Mutating a nanobody against a Sporomusaceae CC/Se motif protein

The surface covered by this nanobody consists mainly of a patch of β-strands and a loop bearing a phenylalanine. It belongs to a CC/Se motif family (seleno)protein from Sporomusaceae, whose sequence here may represent one domain. All structures and binding effects below are computed, not measured.

Target: MEIYIEPTACDYIAKKNQDKAITLGVGKREGANCGCSVGGGVFPLVKLGVSPFDIDTYNKININGIEAYYPDSMTSSFKKVTVKVEGIFFYKQLLALGI

Starting nanobody: EVQLQASGGGLVQAGGSLRLSCAASGSIYNTYTMAWYRQSPGKERELVAKSRGDRTKYADSVKGRFTISNDAAKNTVDLQMNSLKPEDTAVYYCNAEKYNKYGPSEPDDEVWGQGTQVTVSS

Here is the predicted structure of the unmutated complex.
Amino acid sequence: MEIYIEPTACDYIAKKNQDKAITLGVGKREGANCGCSVGGGVFPLVKLGVSPFDIDTYNKININGIEAYYPDSMTSSFKKVTVKVEGIFFYKQLLALGI
Amino acid sequence: EVQLQASGGGLVQAGGSLRLSCAASGSIYNTYTMAWYRQSPGKERELVAKSRGDRTKYADSVKGRFTISNDAAKNTVDLQMNSLKPEDTAVYYCNAEKYNKYGPSEPDDEVWGQGTQVTVSS
């Protein structure tokens, strides 16, 4: 699985999180609600920082100074995950897109 | 959806104790990670403690002084704060994040309670 973090997202993460870290994961949709997903109704998740109790079991990779944590289950669900920031001014948030 | 109500804040002298309580409108024990955060003016919110079932984790700045506990029968999560210091002064928020085996919670699965002010005088 390839992980790409857009430069604007790298800057956002470094500004908003002291550890310069993100946690990735897999979300599931009940029923099909858009034609953009790959892998039968799953989608990638991203959150600032390190939140799970079992984070020590996660894979870790450094991308342009950002520590990205992801579970093994994610590697079977997505070929590529892109992390980007959306919104304007004070309403920016991280999101992840997968193929 | 779970709703959260925090209480127990107040003014206390340094070295004193307070107990915060967060009441949930539904079952929380193993379904949610319950957490206490705090925020001082002009700073980002920081994690103080979190708990899911029998698991707990604390910020280094509060280890040995604060204890998080949950009560499945009452659907509450409490934060016992001992040996309080002026730097513990903040608005304290309780938070519930639905457990996701495969990573962080989805955005709609996170709930915040209203804050309760804790002020520690020197």

Numbering runs sequentially along each chain, without an antibody scheme. The binder's CDR3 lies against the target's strands, including V26 and K47, while CDR1 and CDR2 meet target F53. Each variant is compared with the reference, the best design so far.

1. Q: Predict the outcome of I28V, K101E and Y102D together on complex formation. A: Complex formation is predicted to be favoured, and this variant becomes the reference. Binder positions 28 (CDR1) and 101 (CDR3) make no lasting target contact before or after. In CDR3, Y102 rests against target V26 and S73; D102 keeps the backbone hydrogen bond with V26 and adds a hydrogen bond to S73. A carboxylate suits a serine hydroxyl, but this comparison cannot divide the credit among the mutations.

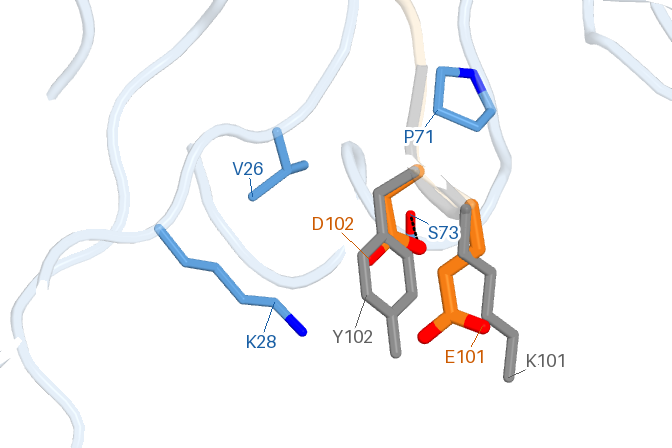
Y102D and K101E near target V26, K28, P71 and S73, with old side chains gray, new ones orange and target residues blue. These views use one predicted model apiece and draw its polar contacts as dashes; only those that persist from model to model count as bonds in the text.

2. Q: Would N100K make the binder better? A: Probably not; predicted binding is worse, and the reference stands. In CDR3, N100 hydrogen-bonds to the backbone of target V26. The lysine variant cannot be placed reliably, so its contacts are unknown. A short amide may fit this backbone site better than a long, charged chain.

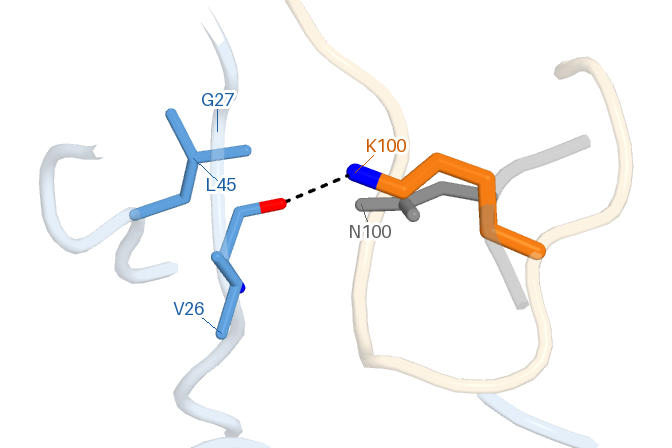
N100K with target V26, G27 and L45.

3. Q: Explain whether the E97D variant gains or loses affinity compared with the reference. A: It is predicted to lose a great deal and is dropped. E97, in CDR3, forms a salt bridge with target K47, whereas the variant has no trustworthy bound model. Aspartate keeps the charge but is one methylene shorter, which suggests that reach matters.

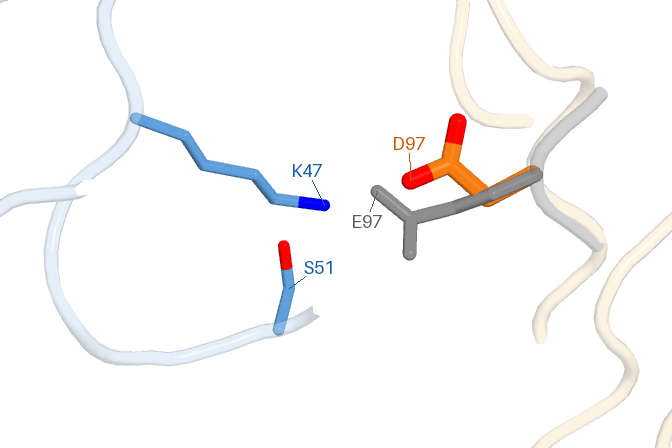
E97D laid onto the earlier design's pose, with target K47 and S51.

4. Q: Is there any binding benefit from R52E? A: None; it is predicted to be a serious liability and is discarded. R52, in CDR2, lies against target F53. With glutamate, the binding geometry is uncertain. An aromatic face can accommodate arginine's hydrocarbon stem or positive tip, but is probably a poor partner for a carboxylate.

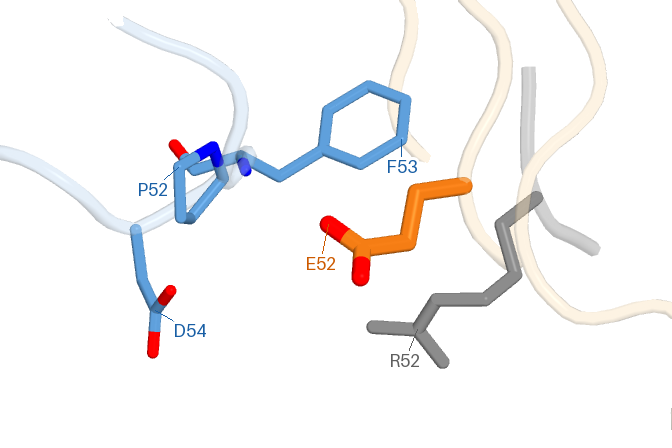
R52E laid onto the earlier design's pose, with target P52, F53 and D54.

5. Q: Predict the outcome of R52S on complex formation. A: Complex formation is predicted to be strongly disfavoured, so the reference is unchanged. Again, arginine's contact with target F53 gives way to an unresolved binding mode. Serine is neutral, so negative charge alone cannot account for both results. It may simply offer the ring too little nonpolar surface.

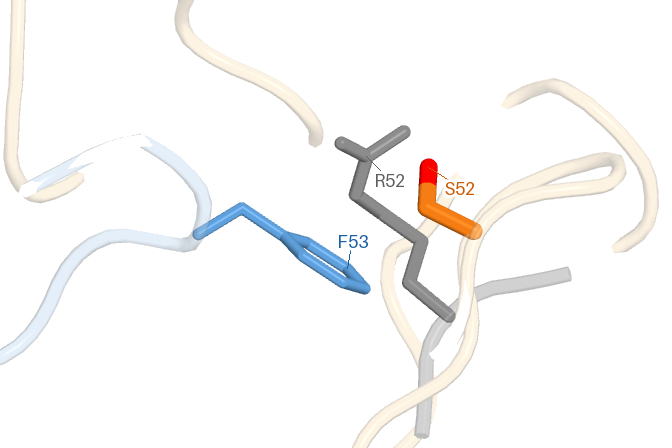
R52S with target F53.

6. Q: Would S105Y make the binder better? A: Probably not; it looks far worse in the prediction and is set aside. S105, in CDR3, only grazes target L45, and the tyrosine variant yields no dependable complex. Light contact need not mean spare room: the ring may crowd the interface or distort the loop.

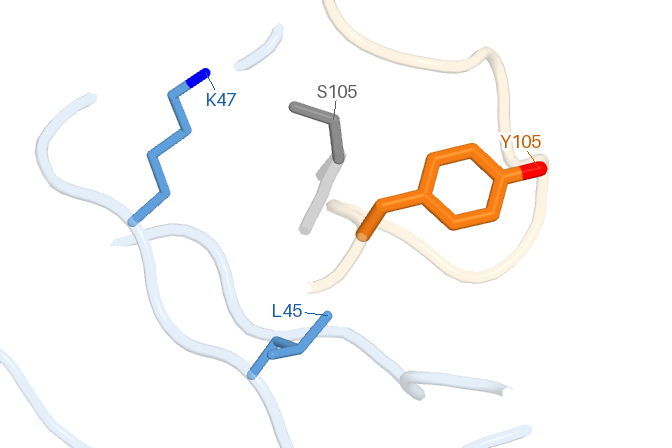
S105Y with target L45 and K47.

7. Q: Explain whether the K57N variant gains or loses affinity. A: Neither; predicted affinity is about the same, and the reference keeps lysine. In CDR2, K57 brushes target F53, while N57 sits more fully against it. The closer contact brings no evident advantage, and positive charge appears dispensable here in this design.

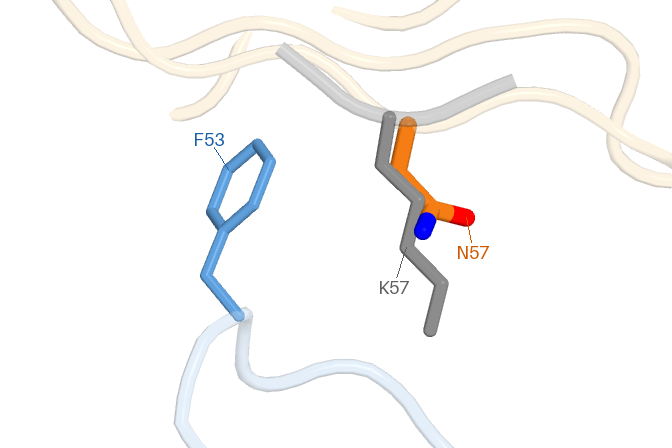
K57N with target F53.

8. Q: Is there any binding benefit from R52I? A: Yes, a predicted benefit, and this variant becomes the reference. Like arginine, isoleucine contacts target F53. Elsewhere, binder K50 gains a hydrogen bond to the backbone of target P52. Framework E44 trades its salt bridge with target K16 for packing against Q18 and a hydrogen bond to that residue's backbone. Taken with the glutamate and serine results, this suggests that position 52 needs hydrocarbon surface, which isoleucine supplies without a charge.

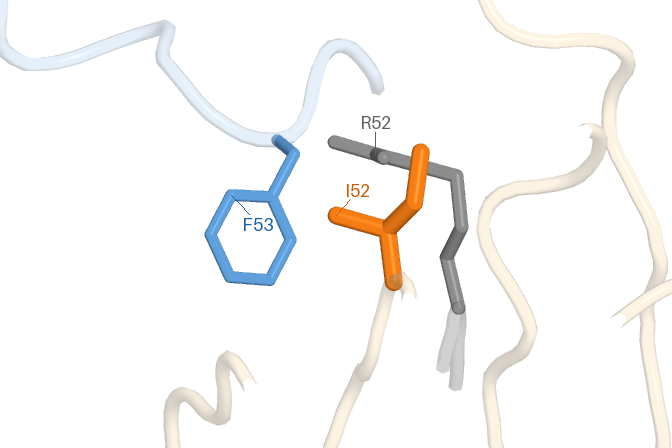
R52I with target F53.

9. Q: Predict the outcome of D102H, G103F and P104I together on complex formation. A: Complex formation is predicted to be heavily disfavoured, and none is retained. In the reference CDR3, D102 hydrogen-bonds with target V26 and S73, the G103 backbone bonds to target Y58, and P104 nestles against target T23 and K47. The variant has no reliable placement. Replacing flexible glycine and rigid proline with bulky residues could reshape the loop, but no single mutation can be blamed from this comparison.

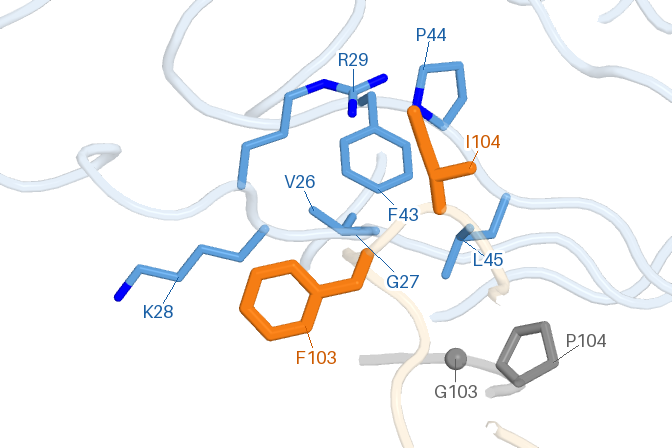
P104I and G103F laid onto the earlier design's pose, with target V26, G27, K28, R29, F43, P44 and L45.

10. Q: Would T33I make the binder better? A: Probably not; modelled binding is worse, so threonine stays. Both side chains contact target F53 from CDR1. However, binder E44 loses its contacts with target Q18, and binder K50 loses its bond to target P52. The larger isoleucine may nudge the nanobody out of position, so extra hydrocarbon does not seem to help everywhere around this ring.

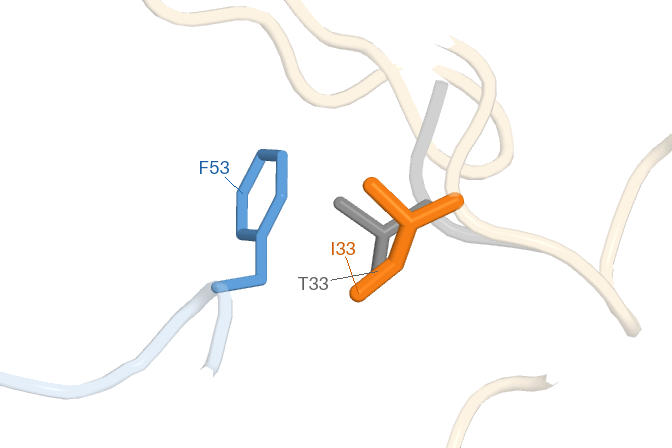
T33I with target F53.

11. Q: Explain whether the S105A variant gains or loses affinity. A: It is predicted to gain affinity and becomes the reference. S105 by now makes only glancing contact with target K47, and alanine has no persistent target contact, so the contacts do not explain the gain. Together with S105Y, the result suggests that a small side chain suits this part of CDR3 and that the hydroxyl is unnecessary.

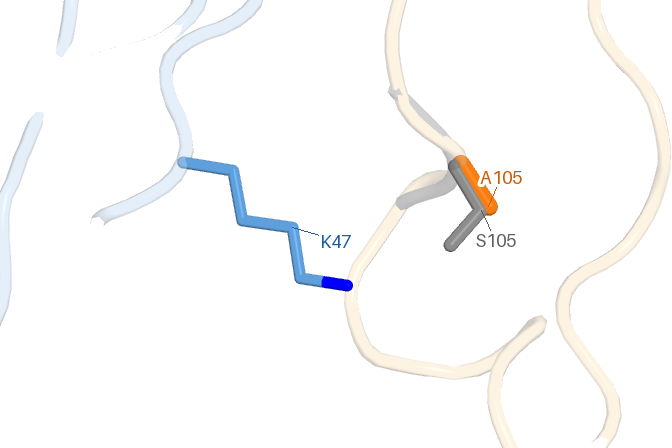
S105A with target K47.

12. Q: Is there any binding benefit from E106D? A: None; it is a major predicted liability and is not kept. Either acid lies against target F43 and L45 from CDR3, but with aspartate, binder E44 loses its contacts with target Q18 and binder K50 its bond to target P52. Glutamate's extra methylene may cover this nonpolar patch while holding the charge farther away.

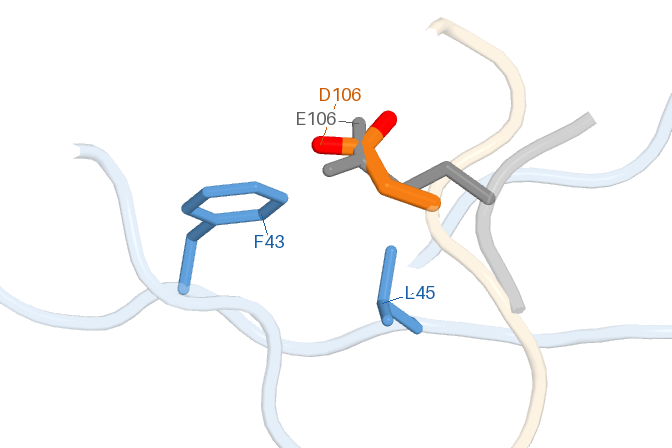
E106D with target F43 and L45.

13. Q: Predict the outcome of E110V on complex formation. A: Complex formation is predicted to be sharply disfavoured, and the reference holds. E110, in CDR3, forms a salt bridge with target K47, which valine scarcely reaches. Binder E44 also loses its hydrogen bond to target Q18. The lysine seems to need this acidic partner even with binder E97 still present.

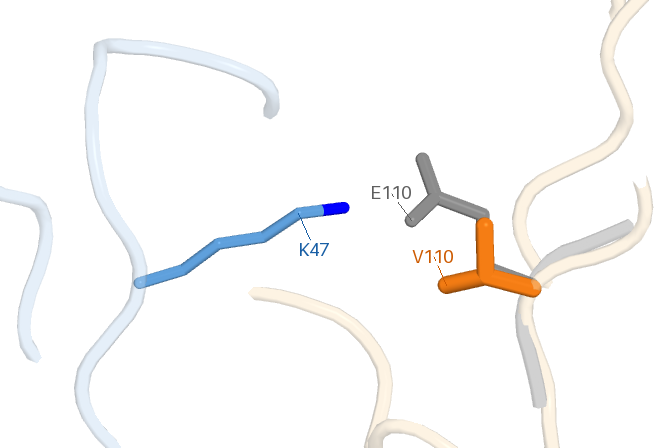
E110V with target K47.

14. Q: Would P104I alone make the binder better? A: Probably not; predicted binding is far worse, and proline remains. P104 fits against target T23 and K47, while the isoleucine variant settles into no convincing complex. Both residues are nonpolar, so proline's compact shape or backbone constraint probably matters. This mutation could account for the result of variant 9, though its companions may also be harmful.

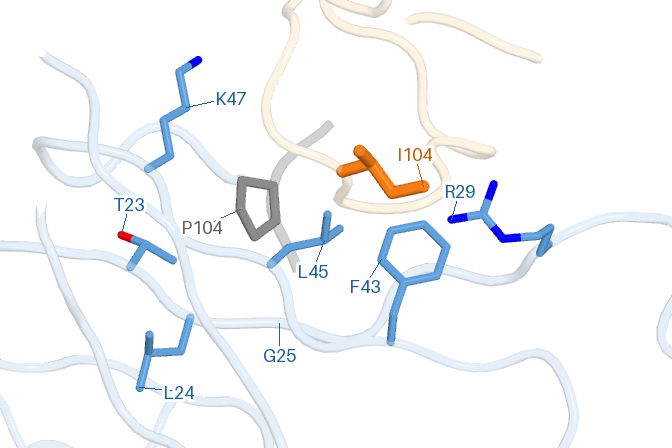
P104I laid onto the earlier design's pose, with target T23, L24, G25, R29, F43, L45 and K47.

15. Q: Explain whether the D102Y variant gains or loses affinity. A: It loses predicted affinity, so aspartate is retained. Both residues touch target V26 and hydrogen-bond with it backbone to backbone. Tyrosine, however, merely rests against target S73, where aspartate forms a hydrogen bond. This reversion isolates position 102 and supports a contribution from Y102D in variant 1, plausibly through that bond.

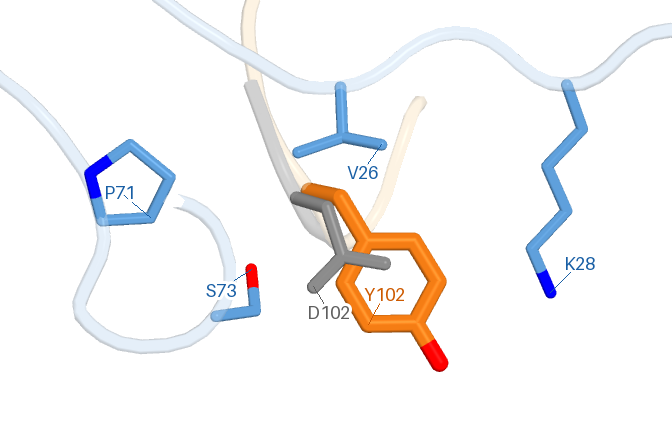
D102Y with target V26, K28, P71 and S73.

16. Q: Is there any binding benefit from K50Y? A: None; the predicted penalty is large, and lysine stays. In CDR2, K50 hydrogen-bonds to the backbone of target P52 and contacts F53. Tyrosine packs against both but loses the bond, and binder L47 gains contact with target P52. Meanwhile, binder K57 loses its packing and backbone hydrogen bond with target F53, and binder E97 its bond to target S51. The added packing apparently cannot replace these polar links.

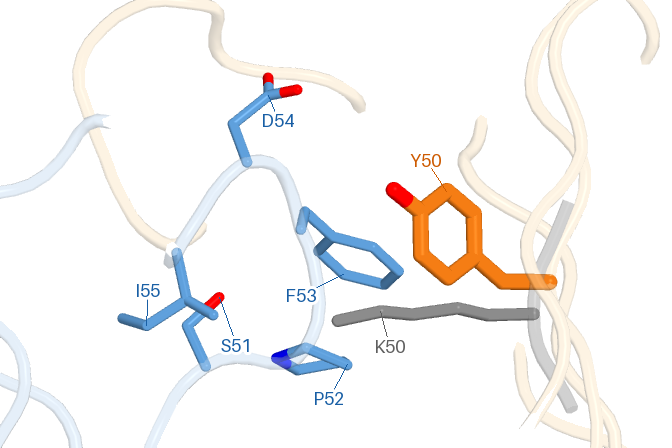
K50Y with target S51, P52, F53, D54 and I55.

The best design overall is variant 11, carrying I28V, R52I, K101E, Y102D and S105A. Its predicted binding is far better than that of the starting nanobody, with moderate confidence in the modelled interface.

Final nanobody: EVQLQASGGGLVQAGGSLRLSCAASGSVYNTYTMAWYRQSPGKERELVAKSIGDRTKYADSVKGRFTISNDAAKNTVDLQMNSLKPEDTAVYYCNAEKYNEDGPAEPDDEVWGQGTQVTVSS

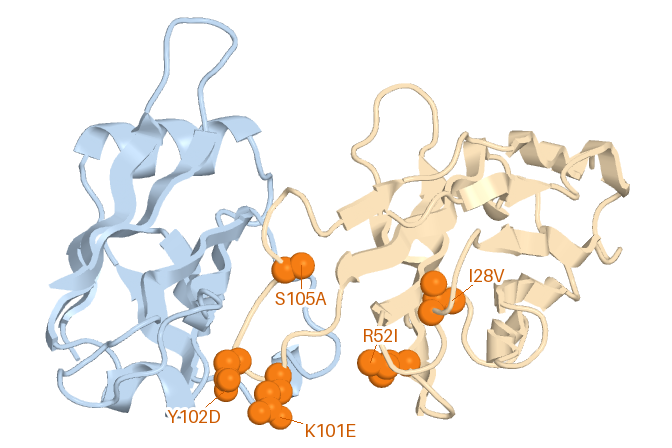
The whole final complex, with the target pale blue, the binder pale orange and side chains that differ from the start as orange spheres.

Around target F53, the predictions favour a hydrophobic side chain at binder position 52, a modest threonine at 33 and a lysine at 50 that can bond to the neighbouring backbone. Position 57 tolerates asparagine in the design tested. Along the target's strands, they favour glutamates at binder 97 and 110 for target K47, and another at 106 against target F43 and L45. Binder N100 and D102 supply hydrogen bonds to target V26 and, for D102, S73, while proline suits position 104 and alanine 105.

The predictions argue against shortening binder E97 or E106, replacing E110 with valine, and putting serine or glutamate at 52. They also disfavour the larger side chains tried at 33, 50, 100, 102, 104 and 105. This surface appears to prefer close nonpolar packing at its phenylalanine, supported by polar groups of just the length needed to meet their partners.